# Side-chain replacements in a minibinder against LptC

This site poses a problem of mixed chemistry. A binder must meet exposed β-strand backbone with well-placed hydrogen bonds while also covering nonpolar side chains that lie among lysines, arginine and aspartate. The target is LptC from Bacteroidota, a periplasmic protein of the lipopolysaccharide export transporter, and the binder has 69 residues. All structures and binding outcomes described here are computed predictions, not measurements.

Target sequence: MFIACLGVVACNDKAAVQPVATGPHKIIPEEATDLTSLLSEPVTDSSGKLGARVKGKLTAPYMLRYQLADSPYAEFPRTLHVDFYNDSLKTESQLDSKYGKYYQNQEKVFLRDSVVVKNLKKGDTLRCKQLWWDQHTEKFYTDDSVRIYTPDKILYGTGMEADQNFRWYTIKKLSGVVLTAGSAIPK

Starting binder: NPYRIFIRSDQPVRFNDDEDDEDLDELVRLIKWLQKYLPKMSPEEIEALQKQLEQLEEELGIYIRIEPQ

Predicted starting complex, target first:
Amino acid sequence: MFIACLGVVACNDKAAVQPVATGPHKIIPEEATDLTSLLSEPVTDSSGKLGARVKGKLTAPYMLRYQLADSPYAEFPRTLHVDFYNDSLKTESQLDSKYGKYYQNQEKVFLRDSVVVKNLKKGDTLRCKQLWWDQHTEKFYTDDSVRIYTPDKILYGTGMEADQNFRWYTIKKLSGVVLTAGSAIPK
Amino acid sequence: NPYRIFIRSDQPVRFNDDEDDEDLDELVRLIKWLQKYLPKMSPEEIEALQKQLEQLEEELGIYIRIEPQ
């Protein structure tokens, strides 16, 4: 499992870090705009040299980082986007949400408000209101309602676990499947 | 016409198109089978299939209904 996390590998094309003044007795977060962060894991190449393999790219127009909190965290209150790469460094899946909260010590991201995960090769799209992204296990999970659109069916359920490239997923309680066969027969 | 097949399961169901057919969840295998063969069946065959599927509902904790359009 890799330790690569927000800002560990790369941050900062045009990011501006400014304290957000909030009044006395409050923790002032570090602010960043137009954030880009590479998600990577340590690897050892065939010659034994330690390097890093890029697993994805996180972008957000705005981030607040509470590094001095008792449990450090960051917020992405103005959308969050992640490209997840396959082994050939091509985007295999994408994650979008309107809000994200990164819990640094737990290596988890809580995502909410119009969460969308797509696998670009399979064509499967997850939509839900809330989703956890566990960076340590490289999985998504939720106990909330999910809807998954595929090229030939729509899945409805409650509770889900999936790999972060959305190549597989397990629906804990399947509540409906609608087969949307692409019939060429006109009505 | 496309068929609408309404399926519900009380047990967790894993979807993984990268697995061999023998490794797929039984319900996923059934869904794939229905997608392939249902358009080729007569109304009488569909009725018989529906009765057979209702027996599976009790054994597997699933609910299946086939609704032609």

In the starting model, the binder's first strand runs along target residues Leu174 to Leu179, and its second pairs with target Tyr169 and Ile171. Its first helix reaches target Asp152, Val177 and Leu179. Each round applies one or more replacements to the best design so far, and replaced residues always belong to the binder.

## The first strand

Round 1. With Ser9 to Tyr in place, the binder is predicted to outperform the starting design. Both residues form a backbone hydrogen bond with target Leu174. Elsewhere, binder Ile7 loses its packing against target Val177, and binder Pro12 against target Lys172. Tyrosine favors strand geometry, which may help, but the contacts do not explain the gain. Tyr9 is carried forward.

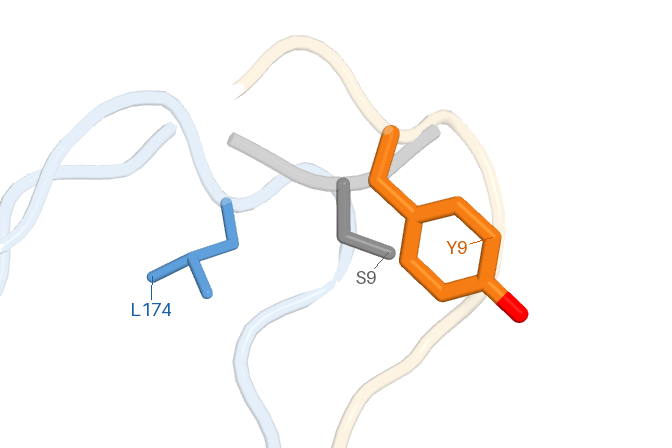
Ser9 to Tyr beside target Leu174, with the old side chain in gray, the new one in orange and target residues in blue. These views use one predicted model apiece and draw its polar contacts as dashes; the text counts only contacts that most of the models share.

Round 2. Carrying Ile7 to Gln and Pro39 to Val, the binder is expected to attach far less firmly than the best design so far. Ile7 rests against target Leu174 and pairs with the backbone of Ser175, whereas Gln7 hydrogen-bonds to the backbone of target Val177. The pose shifts: binder Pro12 and Val13 gain packing, but Tyr3 and Ile5 lose their backbone bonds to the target. Position 39, in the first helix, makes no lasting contact in either form. A polar amide may suit the Leu174 surface poorly, although neither replacement is isolated. Both are discarded.

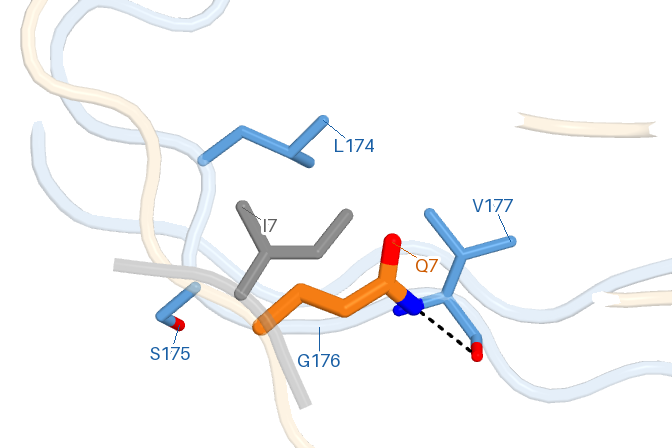
Ile7 to Gln, with target Leu174, Ser175, Gly176 and Val177.

## The connecting loop and first helix

Round 3. Pro12 to Glu is predicted to be strongly unfavorable for binding. Pro12 lies in the loop between the first two strands and only grazes target Thr170, Ile171 and Lys172. The variant cannot be placed on the target with confidence. Glutamate might seem a natural partner for the lysine, but the proline ring restricts the backbone, and that restraint plausibly positions the flanking strands. Pro12 stays.

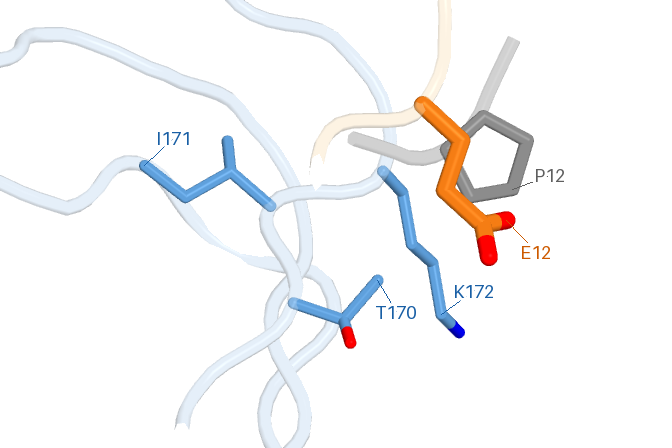
Pro12 to Glu, with target Thr170, Ile171 and Lys172.

Round 4. Leu34 to Ile amounts to a large downgrade in modelled binding. Leu34, in the first helix, brushes target Leu179, while Ile34 has no persistent target contact. So small a contact hardly explains the loss. Isoleucine branches next to the backbone and may disturb the helix or its packing within the binder. Leucine is retained.

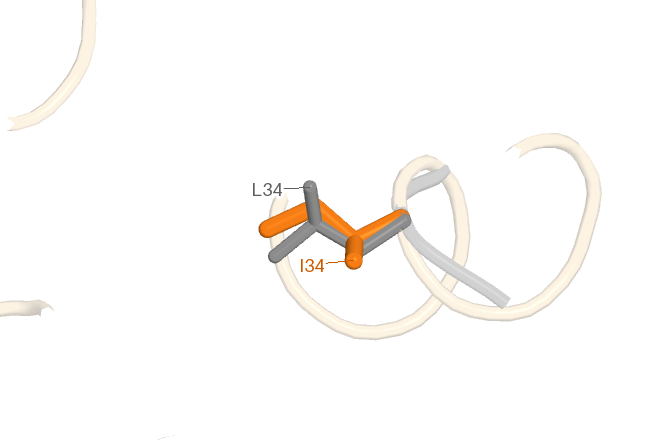
Leu34 to Ile, with no target residue near enough to draw.

## The second strand and peripheral positions

Round 5. The variant with Arg14 to Leu and Asn16 to Pro is predicted to bind more strongly than the best design so far. Leu14 lies against target Trp168, as the arginine does, offering the indole a nonpolar partner without a positive charge. Asn16 also contacts Trp168, whereas Pro16, in the following loop, accepts a backbone hydrogen bond from target Lys122. Binder Asp17 moves from Lys122 to target Arg167, a suitable neighbor for a carboxylate, and binder Ile31 gains packing on target Lys153. The credit cannot be divided between the replacements, and both are carried forward.

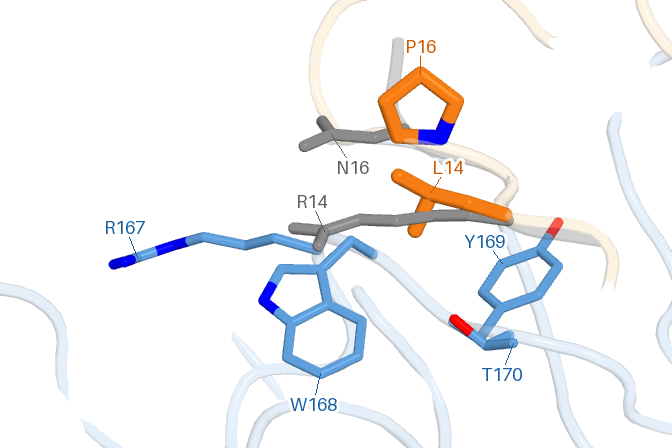
Arg14 to Leu and Asn16 to Pro, with target Arg167, Trp168, Tyr169 and Thr170.

Round 6. After Pro12 to Glu, now in this updated background, predicted binding is far worse than that of the best design so far. The proline's light contacts with target Thr170, Ile171 and Lys172 again give way to an uncertain placement of the binder. Leu14 and Pro16 do not compensate, and the replacement is dropped.

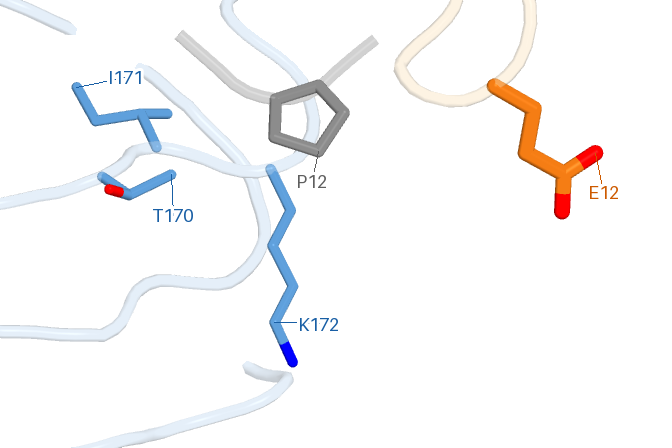
Pro12 to Glu near target Thr170, Ile171 and Lys172, with the variant overlaid on the earlier design's pose.

Round 7. With Pro2 to Gly and Leu49 to Ile in place, the binder roughly matches the best design so far in predicted binding. Pro2 skims target Val178 and Leu179, and Gly2 skims only Leu179. Position 49, in the second helix, has no stable target contact with either side chain. Binder Ile31 loses its packing on target Lys153 at no evident cost. The pair appears tolerated but is not adopted.

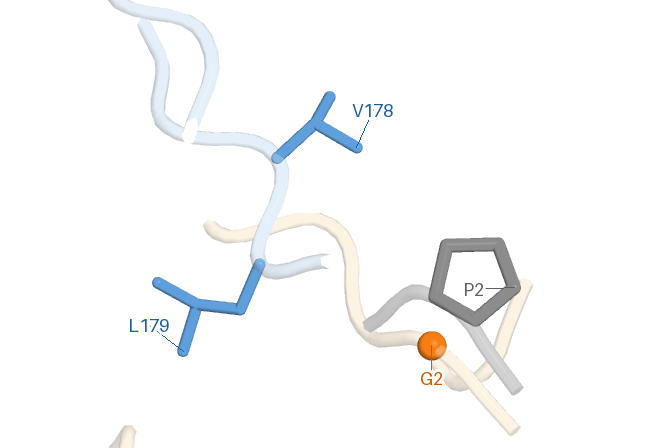
Pro2 to Gly, with target Val178 and Leu179.

Round 8. Carrying Pro12 to Glu and Gln69 to Val, the binder is expected to attach much less firmly. Gln69, the last residue, has no regular contact with the target, and Pro12 touches it only lightly. No reliable pose emerges for the variant. Because Glu12 alone has the same effect, little can be learned about Val69. Neither is kept.

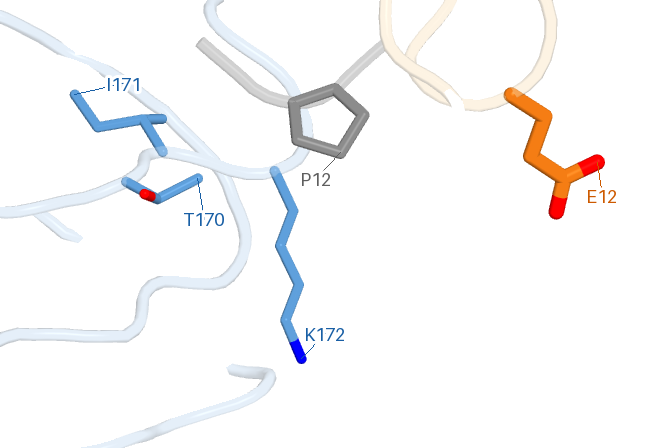
Pro12 to Glu near target Thr170, Ile171 and Lys172, with the variant superimposed on the earlier design's pose.

Round 9. Asp18 to Glu is computed to be strongly unfavorable for binding. This loop position has no sustained target contact before or after, and its charge is unchanged. However, binder Leu27 loses its packing on target Leu174, and binder Ile31 on target Lys153. The extra methylene may alter how the loop positions the first helix, an indirect effect that remains uncertain. Asp18 stays.

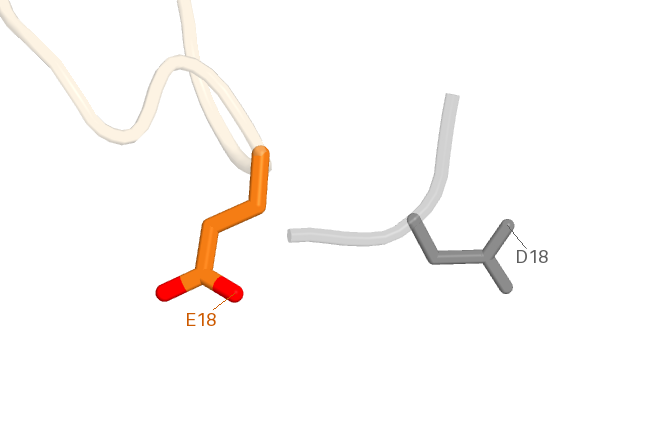
Asp18 to Glu, with the old binder overlaid on the new pose and no target residue near enough to draw.

## The connecting loop and C-terminal region

Round 10. Gln11 to Glu together with Pro12 to Glu represents a large downgrade in predicted binding. Gln11 grazes target Ile171 and Lys172, beside the light contacts of Pro12. Despite the added negative charge near that lysine, the variant has no dependable pose. Glu12 could account for the whole loss, so this round says little about Glu11. Both are set aside.

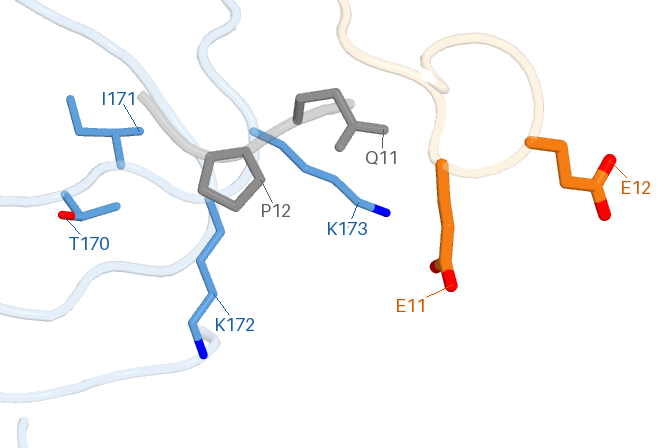
Gln11 to Glu and Pro12 to Glu near target Thr170, Ile171, Lys172 and Lys173, with the variant overlaid on the earlier design's pose.

Round 11. The Pro68 to Lys variant is predicted to bind about as strongly as the best design so far. Neither residue makes lasting contact with the target from this position near the C terminus. The new charge appears to have no target partner, and the proline's rigidity seems dispensable here. The replacement is not adopted.

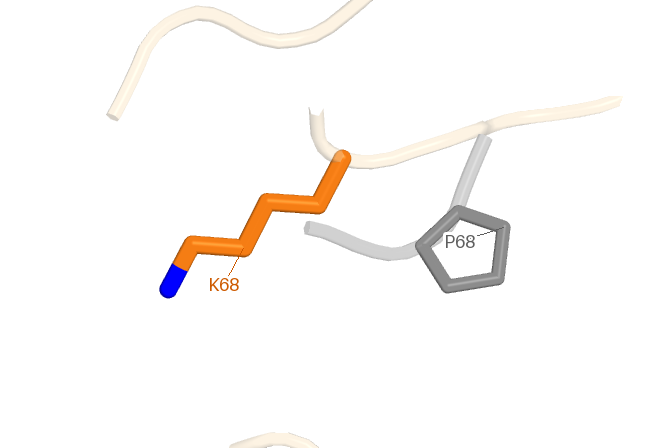
Pro68 to Lys, with no target residue close enough to be shown.

Round 12. After Asp10 to Glu, modelled binding is far worse than that of the best design so far. Asp10 lies in the connecting loop, just touching target Lys172 and Lys173, and the variant cannot be positioned confidently. Since charge is conserved, length is the likelier issue. Aspartate often supports turns by hydrogen-bonding to nearby backbone, which glutamate does less readily. Asp10 is retained.

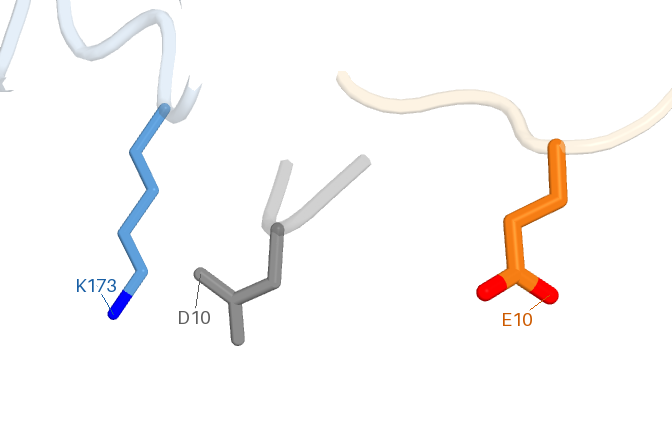
Asp10 to Glu near target Lys173, with the variant overlaid on the earlier design's pose.

Round 13. With Pro12 to Glu and Tyr63 to Phe in place, the binder is predicted to underperform the best design so far by a wide margin. Tyr63, in the third strand, makes no consistent target contact, and Pro12 makes only glancing ones. The variant's placement is unresolved, as with Glu12 alone, so the effect of removing the tyrosine hydroxyl cannot be judged. Neither replacement is kept.

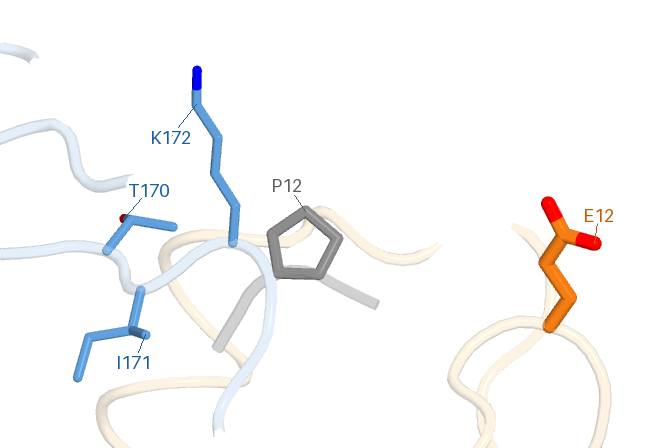
Pro12 to Glu beside target Thr170, Ile171 and Lys172, with the variant laid over the earlier design's pose.

Round 14. Carrying Gln11 to Glu alone, the binder is expected to attach with about equal firmness. Glu11 brushes target Ile171 and Lys172 just as glutamine does. The loop therefore seems to tolerate a new negative charge here without profiting from it, which points to Glu12 as the main liability in round 10. Gln11 stays.

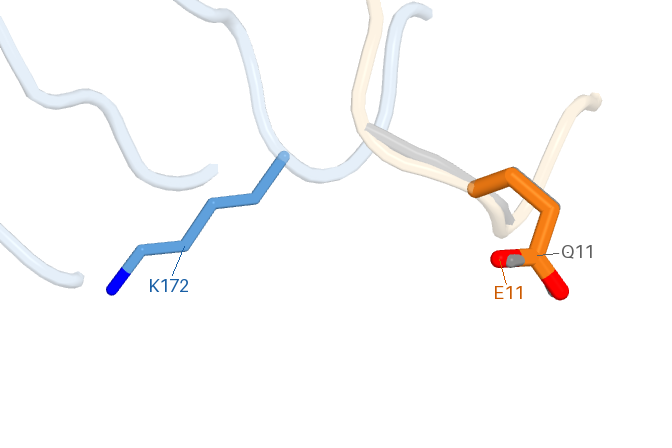
Gln11 to Glu, with target Lys172.

## The paired strands and the loop between them

Round 15. The combination of Ile7 to Val and Tyr9 to Asp is predicted to be strongly unfavorable for binding. In the best design so far, Ile7 packs against target Leu174 and Ser175 and pairs with the Ser175 backbone, while Tyr9 lightly touches target Lys172, Lys173 and Leu174. Neither new residue keeps a steady contact. The pose shifts, and binder Leu27 also leaves Leu174. Valine's shorter reach and aspartate's poor fit to strands could each contribute. Both are discarded.

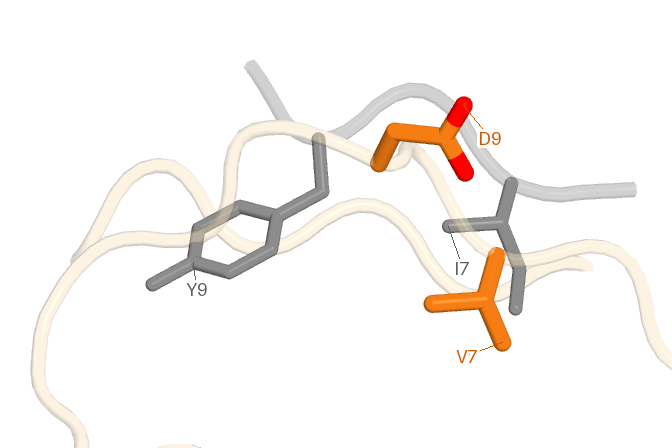
Ile7 to Val and Tyr9 to Asp, with the old binder overlaid on the new pose and no target residue near enough to draw.

Round 16. Phe15 to His amounts to a large downgrade in computed binding. From the second strand, Phe15 nestles against target Leu155, Tyr169 and Ile171 and forms a backbone hydrogen bond with Tyr169. The histidine variant yields no trustworthy pose. Its smaller, polar ring probably fills this hydrophobic patch poorly and is costlier to bury. Phe15 is retained.

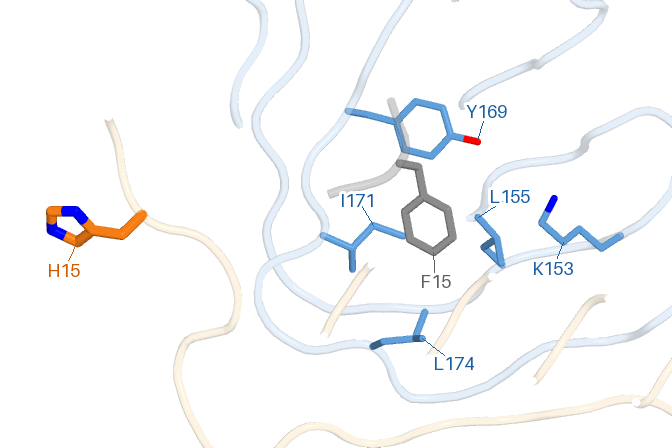
Phe15 to His near target Lys153, Leu155, Tyr169, Ile171 and Leu174, with the variant overlaid on the earlier design's pose.

Round 17. The Tyr9 to Met variant is predicted to bind far less strongly than the best design so far. Where Tyr9 makes only light contacts, Met9 forms a backbone hydrogen bond with target Leu174, and binder Pro12 gains packing on target Lys172. However, binder Ile7 loses its packing on target Ser175, and binder Ile31 on target Lys153. Tyrosine fares better than both serine and methionine, so its ring may help shape the strand, though the contacts do not establish this. Tyr9 stays.

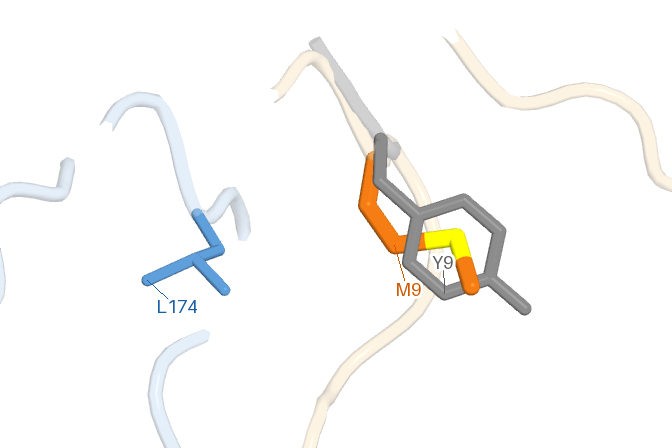
Tyr9 to Met, with target Leu174.

Round 18. After Pro2 to Gly and Pro12 to Glu, predicted binding is much worse than that of the best design so far. Gly2 grazes target Leu179, as in round 7. Glu12 now packs against target Thr170 and Lys172, more closely than proline does, but the pose shifts. Binder Ile7, Leu27 and Ile31 lose their packing on target Ser175, Leu174 and Lys153, respectively. A closer local contact seems to come at the expense of the wider fit, and neither replacement is kept.

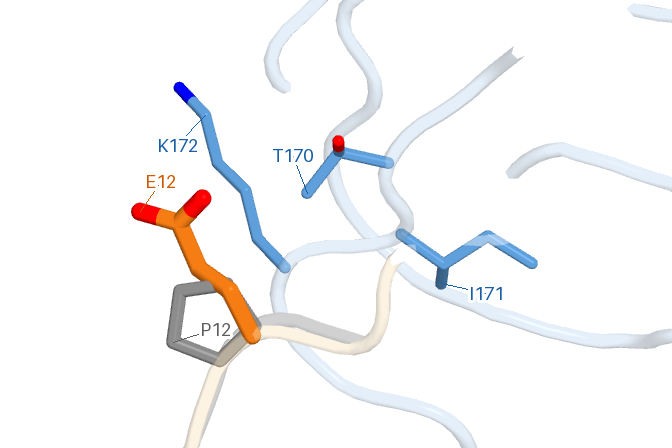
Pro12 to Glu, shown with target Thr170, Ile171 and Lys172.

## The assembled interface

The best design overall comes from round 5 and carries Ser9 to Tyr, Arg14 to Leu and Asn16 to Pro. It is predicted to bind far better than the starting design, and its interface is modelled with confidence.

Final binder: NPYRIFIRYDQPVLFPDDEDDEDLDELVRLIKWLQKYLPKMSPEEIEALQKQLEQLEEELGIYIRIEPQ

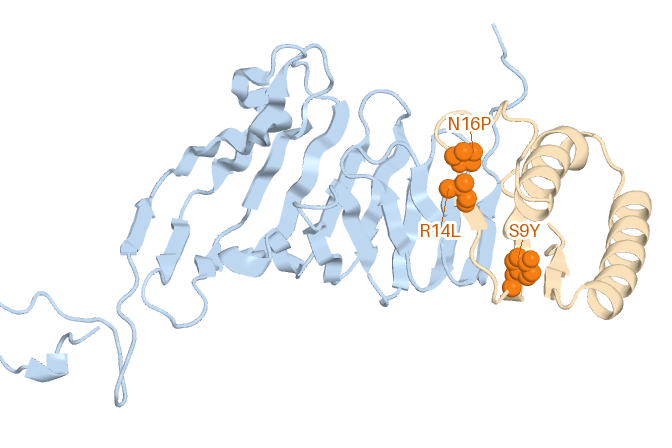
The final complex, with the target in pale blue, the binder in pale orange and side chains that differ from the start as orange spheres.

The predictions favor a binder that pairs two strands with the target's backbone. Binder Tyr3, Ile5 and Ile7 bond to target Leu179, Val177 and Ser175, while binder Val13 and Phe15 bond to target Ile171 and Tyr169. Nonpolar side chains reinforce this pairing, notably isoleucine at 7 against target Leu174 and phenylalanine at 15 against target Leu155, Tyr169 and Ile171. Leucine at 14, on target Trp168, and proline at 16, by target Lys122, are favored as a pair, and tyrosine is the preferred residue among those tried at 9.

From the first helix, Leu27 and Ile31 cover target Leu174, Lys153 and Val177, and Gln35 hydrogen-bonds to target Asp152, although none of these three is itself varied. The predictions also favor keeping Asp10, Pro12, Asp18 and Leu34, which contact the target little or not at all but may maintain the binder's shape. They argue against a polar ring at 15, against assuming that conservative replacements are harmless, and against trading the loop proline for an acid merely because a target lysine is nearby.